# Design review of a minibinder against Pseudomonas bleomycin resistance protein

A phenylalanine on a β-strand was the most distinctive residue of the site on the target, the bleomycin resistance protein from Pseudomonas. The site also included other hydrophobic strand residues, a stretch of helix and several loops. The binder was a three-helix protein of 63 residues.

Target sequence: MINLHDIRYVRLGTANLEDARRYATEILGLEVAREANGAIYFRSDSRDHTLCYYEGDPRETTTAFEVTTAEELEHAAVLLESNEFSVTHGSRNDAEARHVHELIRFQDPSGNNIELVLRPHASGPATSLTRCWYHRLQSYRPTHA

Starting binder: MDERVERLERALDDFDGGDLSPQERAAFVVAVLGHRGPLSPRLARARRQAERYIRRIKRQILN

Modelled complex:
Amino acid sequence: MINLHDIRYVRLGTANLEDARRYATEILGLEVAREANGAIYFRSDSRDHTLCYYEGDPRETTTAFEVTTAEELEHAAVLLESNEFSVTHGSRNDAEARHVHELIRFQDPSGNNIELVLRPHASGPATSLTRCWYHRLQSYRPTHA
Amino acid sequence: MDERVERLERALDDFDGGDLSPQERAAFVVAVLGHRGPLSPRLARARRQAERYIRRIKRQILN
Repeated sequence: MINLHDIRYVRLGTANLEDARRYATEILGLEVAREANGAIYFRSDSRDHTLCYYEGDPRETTTAFEVTTAEELEHAAVLLESNEFSVTHGSRNDAEARHVHELIRFQDPSGNNIELVLRPHASGPATSLTRCWYHRLQSYRPTHA
Repeated sequence: MDERVERLERALDDFDGGDLSPQERAAFVVAVLGHRGPLSPRLARARRQAERYIRRIKRQILN
């Protein structure tokens, strides 16, 4: 059984990055966190990003879930392969673009693109273990599955 | 009045109208899930629907 904690981000293809930028910022009120390599990364809080639009097929949608440890990520890969999912490990460039330590990707039975990501190093004021733990208890209690 | 809540309410009107592509729906979902302040009753309902959708995806992966 795979233990998925939080949705980390969504990645969306678009035929028109400027339309996507306007939608994300003007309609949804997100902030641009960074732009690189044909992609724009958006955030709604202190996390690195929660949304990425990239130039590509506008039907492509990827949802990323976070796992806590490298052991959990490897267990997830093994479990998924044993259930006949085709699992691909992300490259170093993939991980760097997403600001995660490592990732795997696959499609769920409905054809949704899924990434499981290993959280990055602590890299800012929001990552104190004590503060992060309290924040999770306050923010995620009803939604922690 | 919170301008961000008002923007999300307008986006919810488009979402309810069925005019949003699957990608626009996904973007709206993460914007709502990422909001840290109080939400209107209508947006709080939308947040719960978004959480149910995410749980459905997780269930498909786990089974």

All structures and outcomes here were predicted by a model, and none was tested in an experiment. A script chose the mutations, and each candidate was compared with its parent, the best design up to that point. Mutated positions always belong to the binder.

1. The mutation was Q to R at position 23, in helix 2, where the glutamine had rested against target L12 and hydrogen-bonded to the backbone of target G13, P58 and E60. The calculation disfavored it, and the starting design remained the parent. The candidate could not be placed reliably on the target. Arginine may have been too long for the site, and its side chain cannot accept hydrogen bonds as glutamine's can.

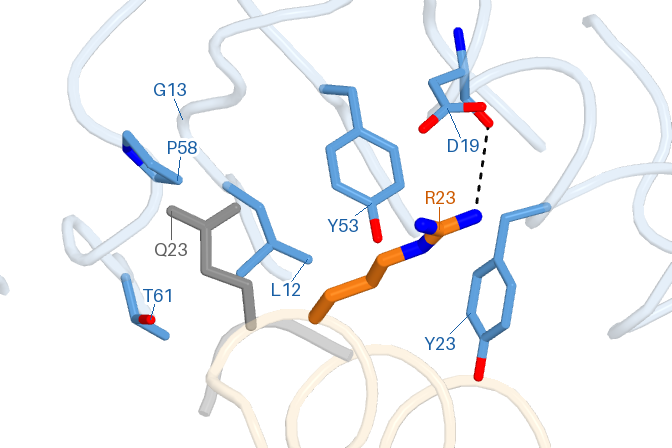
Q to R at position 23, with the old side chain gray, the new one orange and target residues, including L12, G13 and P58, blue. Dashes in these pictures mark polar contacts in a single prediction; the discussion ignores those that don't recur across predictions.

2. In helix 1, R to Q at position 4 replaced an arginine that had touched target S44 and hydrogen-bonded to its backbone. This candidate was favored and became the parent. Q4 bonded instead to the backbone of target L28 and lay against G29, while binder R7 gained contact with target L28. The shorter, neutral side chain may have let helix 1 settle against the end of the target helix.

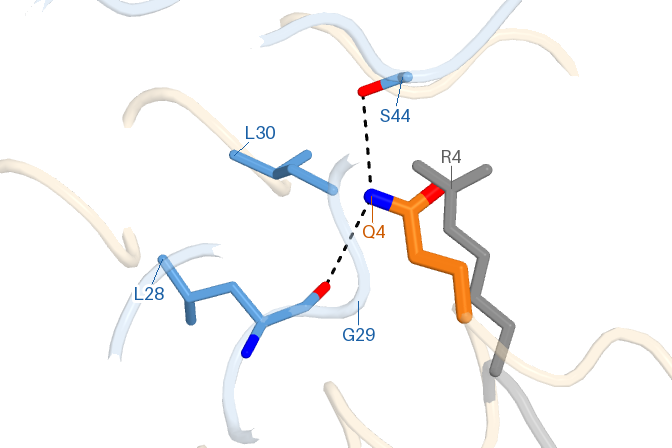
R to Q at position 4, with target L28, G29 and S44.

3. This candidate combined Q to F at position 23 with A to M at position 27. The glutamine had held its backbone bonds beside target L12 and P58, and the alanine had touched target Y23 and L51. The pair was strongly disfavored and was dropped. No dependable binding geometry emerged. Lost hydrogen bonds or crowding along helix 2 could have been responsible.

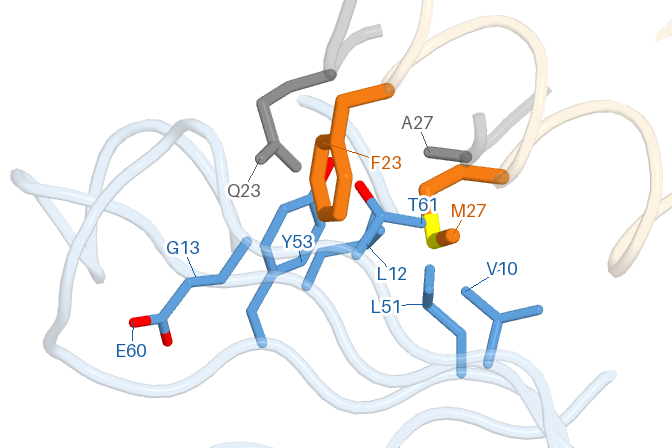
Q to F at position 23 and A to M at position 27, overlaid on the parent's pose, with target L12, L51 and Y53.

4. The mutations were V to M at position 30, E to R at position 51 and I to F at position 54. V30 had touched target V10, T50 and L51. In helix 3, E51 had no lasting partner and I54 had met target I7 and F65. The calculation favored the set, and all three were carried forward. M30 lay across target I7, Y9, V10 and T50, F54 added target T63, and R51 remained free. Larger hydrophobic side chains plausibly covered the strands better, although no mutation was tested alone.

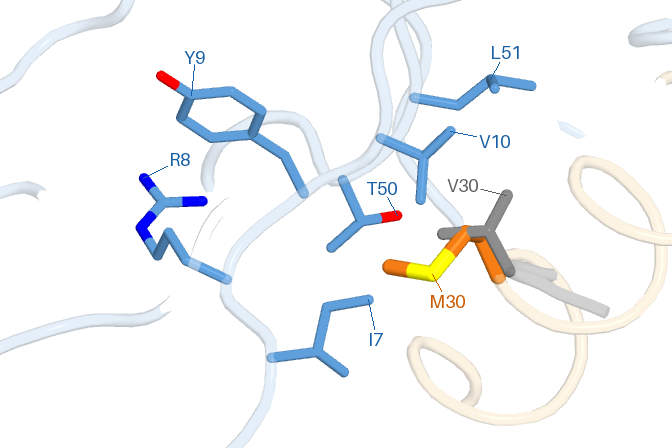
V to M at position 30, with target I7, Y9, V10 and T50.

5. Helix 1 received R to M at position 7 and L to I at position 8. Both old residues had touched target L28, and R7 had also bonded to the backbone of target E26. The result was strongly disfavored, so the parent stayed. M7 lay against target E26, I27 and G29 without that bond, and I8 only grazed target I27 and L28. Among other shifts, binder F54 lost target F65. Isoleucine branches closer to the backbone than leucine and may have fitted this patch less well.

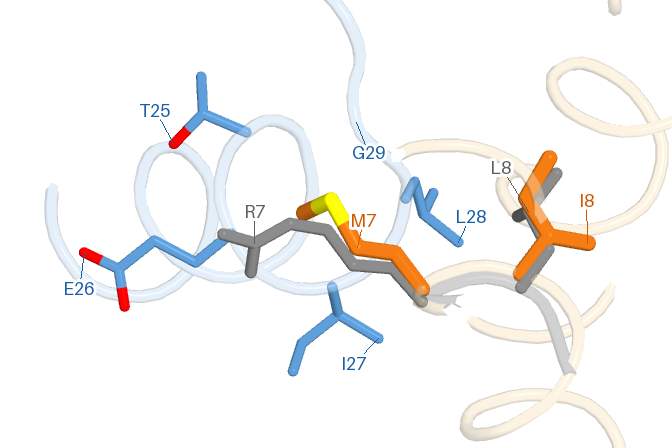
R to M at position 7 and L to I at position 8, with the parent overlaid on the new pose beside target E26, I27 and L28.

6. Here L to K at position 8 came with Q to R at position 23 and F to Y at position 54. L8 had touched target L28, Q23 had made its backbone bonds, and F54 had covered target I7, T63 and F65. The calculation disfavored the candidate by a wide margin, and it was discarded. K8 bonded to the backbone of target L28, and Y54 kept the ring's contacts. R23 rested on target L12 and Y53 without the glutamine's bonds, a likely contributor given candidate 1.

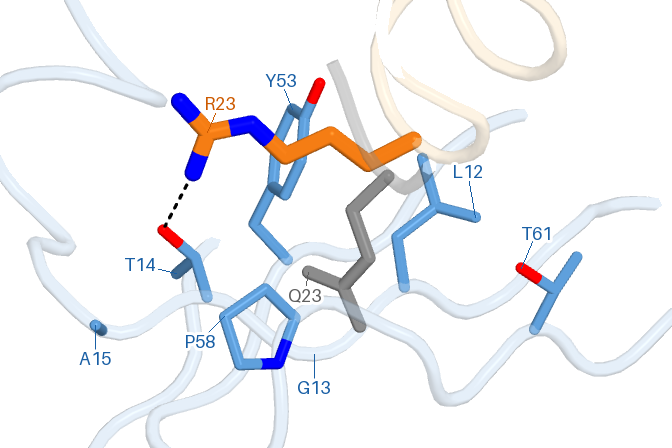
Q to R at position 23, with target L12, Y53 and P58.

7. The candidate carried L to F at position 8, Q to H at position 23 and F to M at position 28. Binder L8 and F28 had both leaned on target L28, while Q23 had bonded to target G13, P58 and E60. It was disfavored and set aside. F8 still reached target L28, but M28 only brushed it, and H23 sat against target L12 and Y53 without hydrogen bonds. Binder R7 and E24 also lost their bonds, suggesting a looser fit along the target helix.

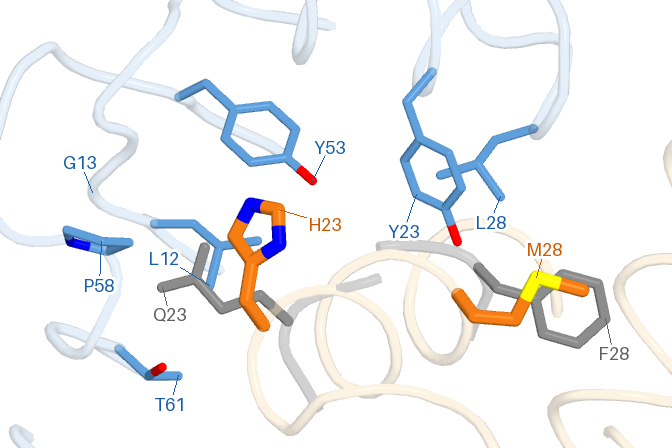
Q to H at position 23 and F to M at position 28, with target L12, Y23, L28 and Y53.

8. R to K at position 7 was paired with A to I at position 26. The arginine had bonded to the backbone of target E26 and touched L28, and the alanine had touched target L12. Favored by the calculation, this became the parent. K7 lay against target E26, and I26 reached target V10 and T61. Better filling of the space over the strands may have outweighed the lost hydrogen bond, but the two effects were not separated.

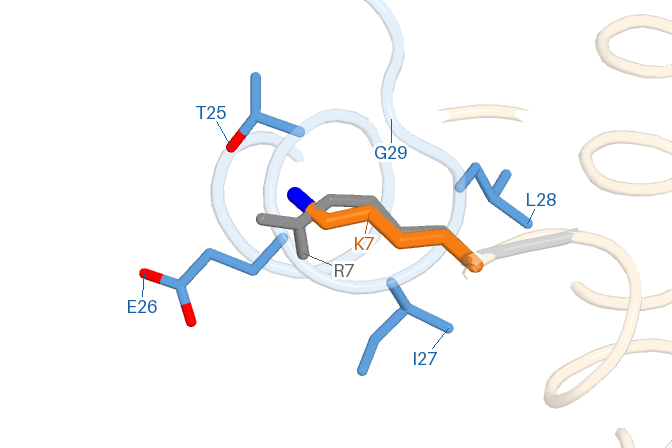
R to K at position 7, with target E26 and L28.

9. The mutations were Q to T at position 4, F to V at position 28 and F to T at position 54. Q4 had bonded to the backbone of target L28 and G29, F28 had touched target L28, and F54 had covered target I7 and T63. The set was heavily disfavored and was not kept. T4 and V28 scarcely reached the target, and T54 retained only target I7. These short, branched side chains probably left gaps under all three helices.

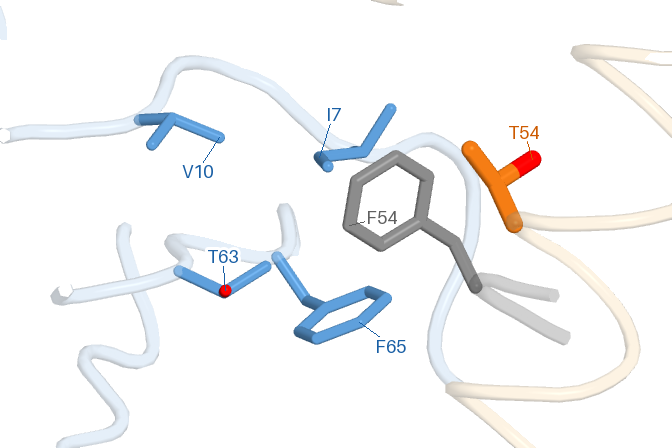
F to T at position 54, with target I7, T63 and F65.

10. Q to F at position 23 was made alone, replacing the amide that had bonded to the backbone of target G13, P58 and E60. The calculation strongly disfavored it, leaving the parent in place. The ring found target L12, A20 and Y53, while binder E24 and A31 lost backbone bonds and G34 gained one. Hydrophobic contact apparently could not substitute for the glutamine's hydrogen bonding.

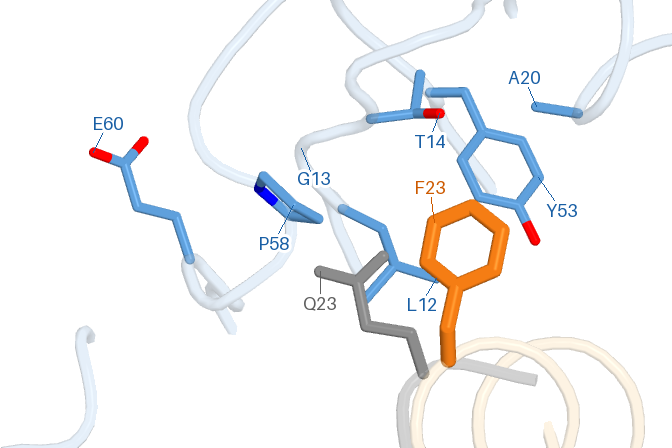
Q to F at position 23, with target L12, A20 and Y53.

11. Another single mutation, L to A at position 8, shortened a side chain that had rested on target L28. It was strongly disfavored and went no further. A8 had no persistent contact, and binder Q4 lost its bond to the backbone of target L28. The leucine probably both covered this hydrophobic spot and held helix 1 in position.

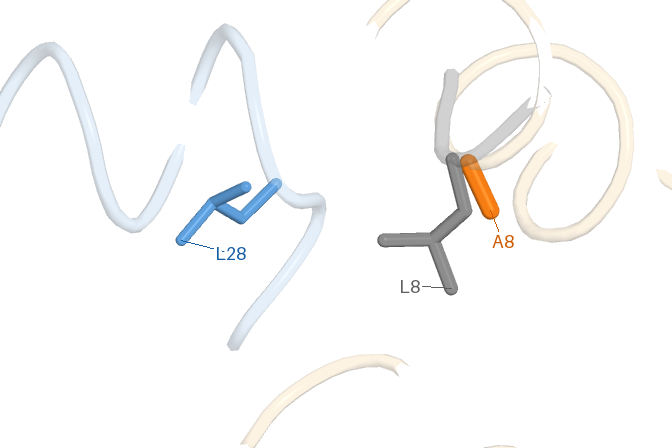
L to A at position 8, with target L28.

12. This candidate joined Q to E at position 4, K to R at position 7 and Q to L at position 23. Both glutamines had bonded to target backbone, and K7 had touched target E26. The calculation disfavored it heavily, and the parent stood. Its placement was too uncertain for contacts to be read. Neither glutamate nor leucine can normally donate a side-chain hydrogen bond, which may explain the result.

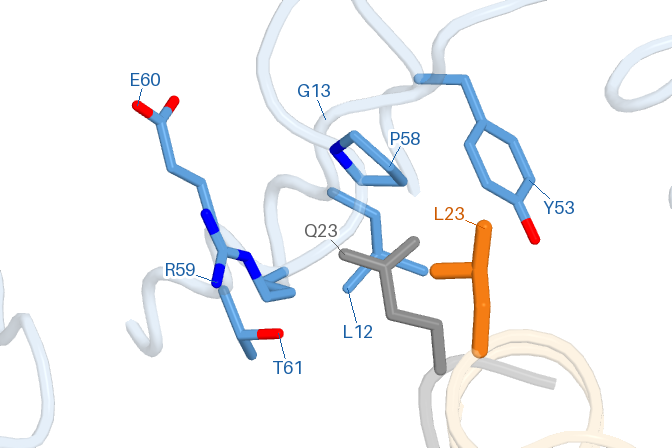
Q to L at position 23, overlaid on the parent's pose, with target G13, P58 and E60.

13. E to Q at position 24 accompanied F to M at position 54. E24 had touched target Y23 and bonded to it through the binder backbone, and F54 had met target I7 and T63. The pair was disfavored and was not adopted. Q24 preserved the glutamate's contacts, whereas M54 kept only target I7. Loss of the broad ring seemed the likelier cause, though the change in charge could also have mattered.

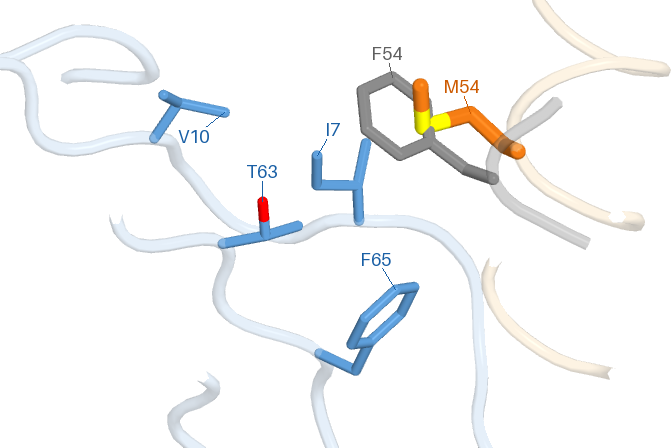
F to M at position 54, with target I7, T63 and F65.

14. The mutations were Q to L at position 23, I to R at position 61 and L to F at position 62. Q23 had made its usual backbone bonds. At the end of helix 3, I61 had nestled among target L4, F65, F106 and I114, and L62 had touched target I2. Strongly disfavored, the candidate was dropped. The model found no trustworthy arrangement for it. Removing the amide and putting a charge into a hydrophobic cluster were both plausible causes.

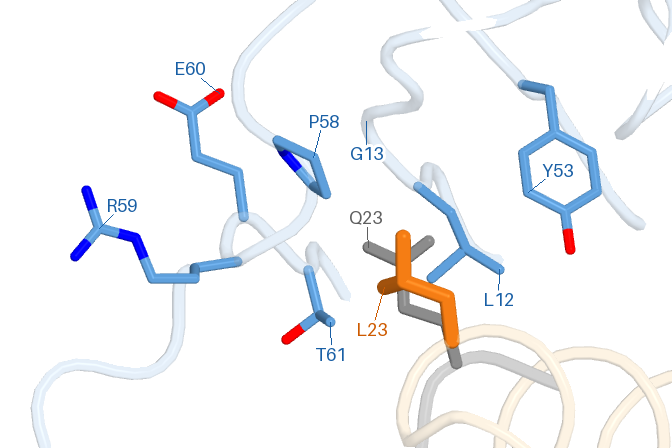
Q to L at position 23, with target L12, G13, P58 and E60.

15. Q to R at position 4 came with G to A at position 34 and Q to R at position 60. Q4 had bonded to the backbone of target L28 and G29. G34 had only skimmed target S44, D45 and T50, and Q60 had been similarly marginal at target D108, P109 and S110. The calculation favored the combination, making it the parent. R4 bonded to target S44 and the G29 backbone and formed a salt bridge with target D45. A34 met target T50, and R60 bonded to target S110. Binder Q23 exchanged its bond to target G13 for one to T61. Since candidate 2 had benefited from removing this same R4, either the arginine suited the altered binder better or the other mutations carried the gain.

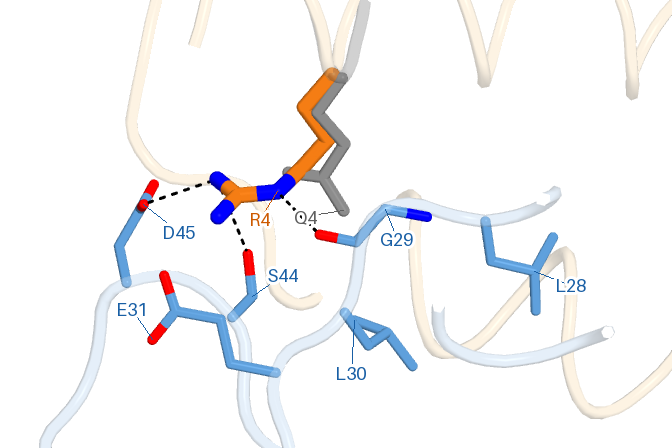
Q to R at position 4, with target G29, S44 and D45.

16. In helix 3, K to A at position 58 replaced a lysine that had lain along target L4 and F65 and bonded to the backbone of target H5. The calculation was essentially indifferent, and the lysine was retained. A58 still touched target L4 and F65, although the H5 bond disappeared, as did the bond from binder R60 to target S110. Neither bond therefore seemed to contribute much.

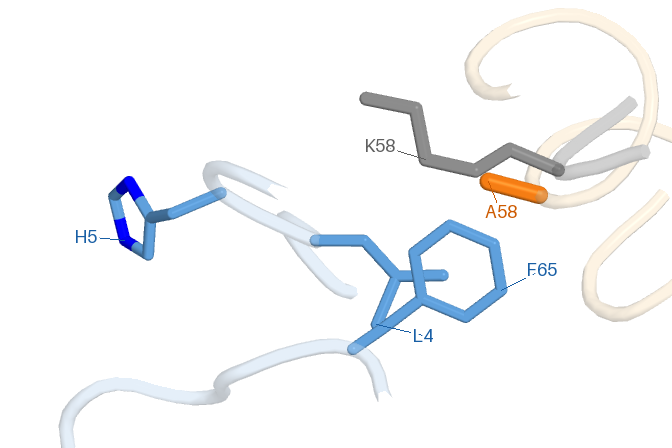
K to A at position 58, with target L4, H5 and F65.

17. E to R at position 6 and D to E at position 16 altered helix 1 residues that had no regular contact with the target. The candidate was neither favored nor disfavored, and the parent was kept. The new side chains also stayed clear of the target, which probably explained the tolerance. Binder Q23 switched its bond from target T61 back to G13.

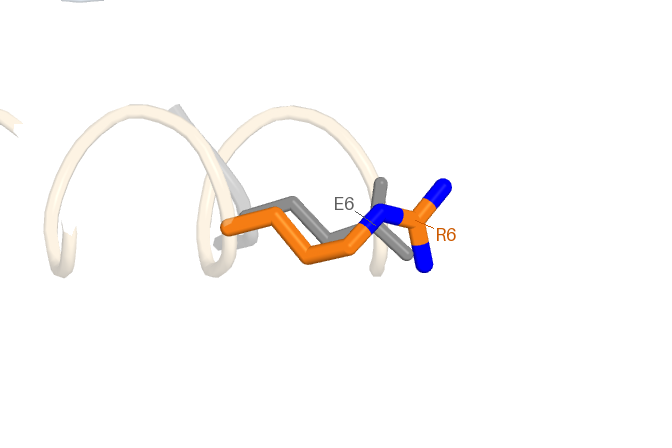
E to R at position 6, with no target residue near enough to be drawn.

18. The mutations were M to W at position 1, F to Y at position 28 and L to H at position 62. M1 had no stable partner, F28 had touched target L28, and L62 had touched target I2 and L4. The calculation strongly disfavored this set, and it was not retained. W1 stayed free, Y28 still met target L28, and H62 touched target I2 and bonded to its backbone but lost target L4. Added polarity at hydrophobic spots may have been costly, but the contacts did not explain so large an effect.

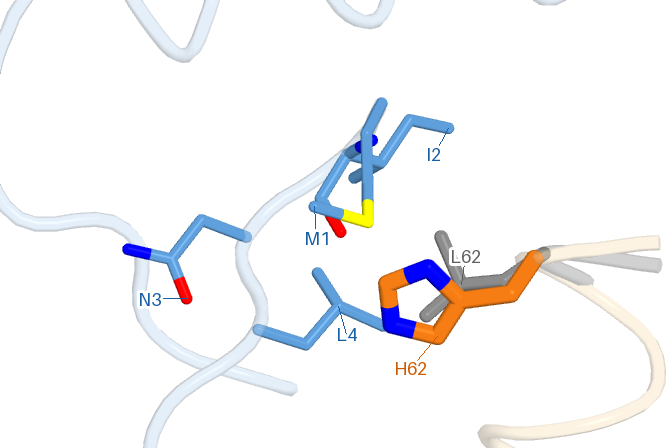
L to H at position 62, with target I2 and L4.

The best design overall was candidate 15. The calculation favored it strongly over the start, and its interface was predicted with confidence. It carried K7, I26, M30, A34, R51, F54 and R60 as new residues, with position 4 returned to arginine.

Final binder: MDERVEKLERALDDFDGGDLSPQERIAFVMAVLAHRGPLSPRLARARRQARRYFRRIKRRILN

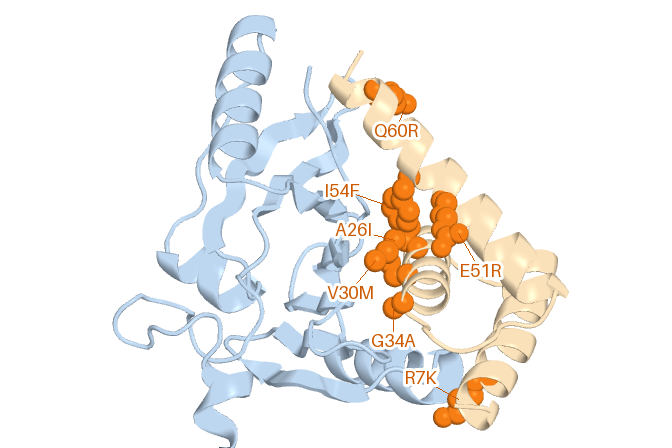
The final complex, with the target pale blue, the binder pale orange and side chains that differ from the start as orange spheres.

The predictions most consistently favored glutamine at binder position 23, bonding to the backbone of target P58 and E60 and to G13 or T61. Arginine and phenylalanine were each disfavored there alone, and histidine and leucine in combinations. The predictions also favored leucine at position 8, which joined binder F28 around target L28. Over the target strands, the preferred designs carried substantial hydrophobic side chains in I26, M30 and F54, although each arrived with other mutations. Binder I57, I61 and L62 completed the nonpolar cover around target F65, F106 and I2.

At the edge, position 4 accommodated a hydrogen-bond donor, glutamine or arginine depending on context, and positions 6, 16 and 58 tolerated the changes tried. On this computed evidence, the changes to avoid were replacing Q23 and trimming L8. Shrinking the rings at positions 28 and 54, or adding polarity at 28, 61 and 62, also looked unfavorable, though those changes were seen only in combinations.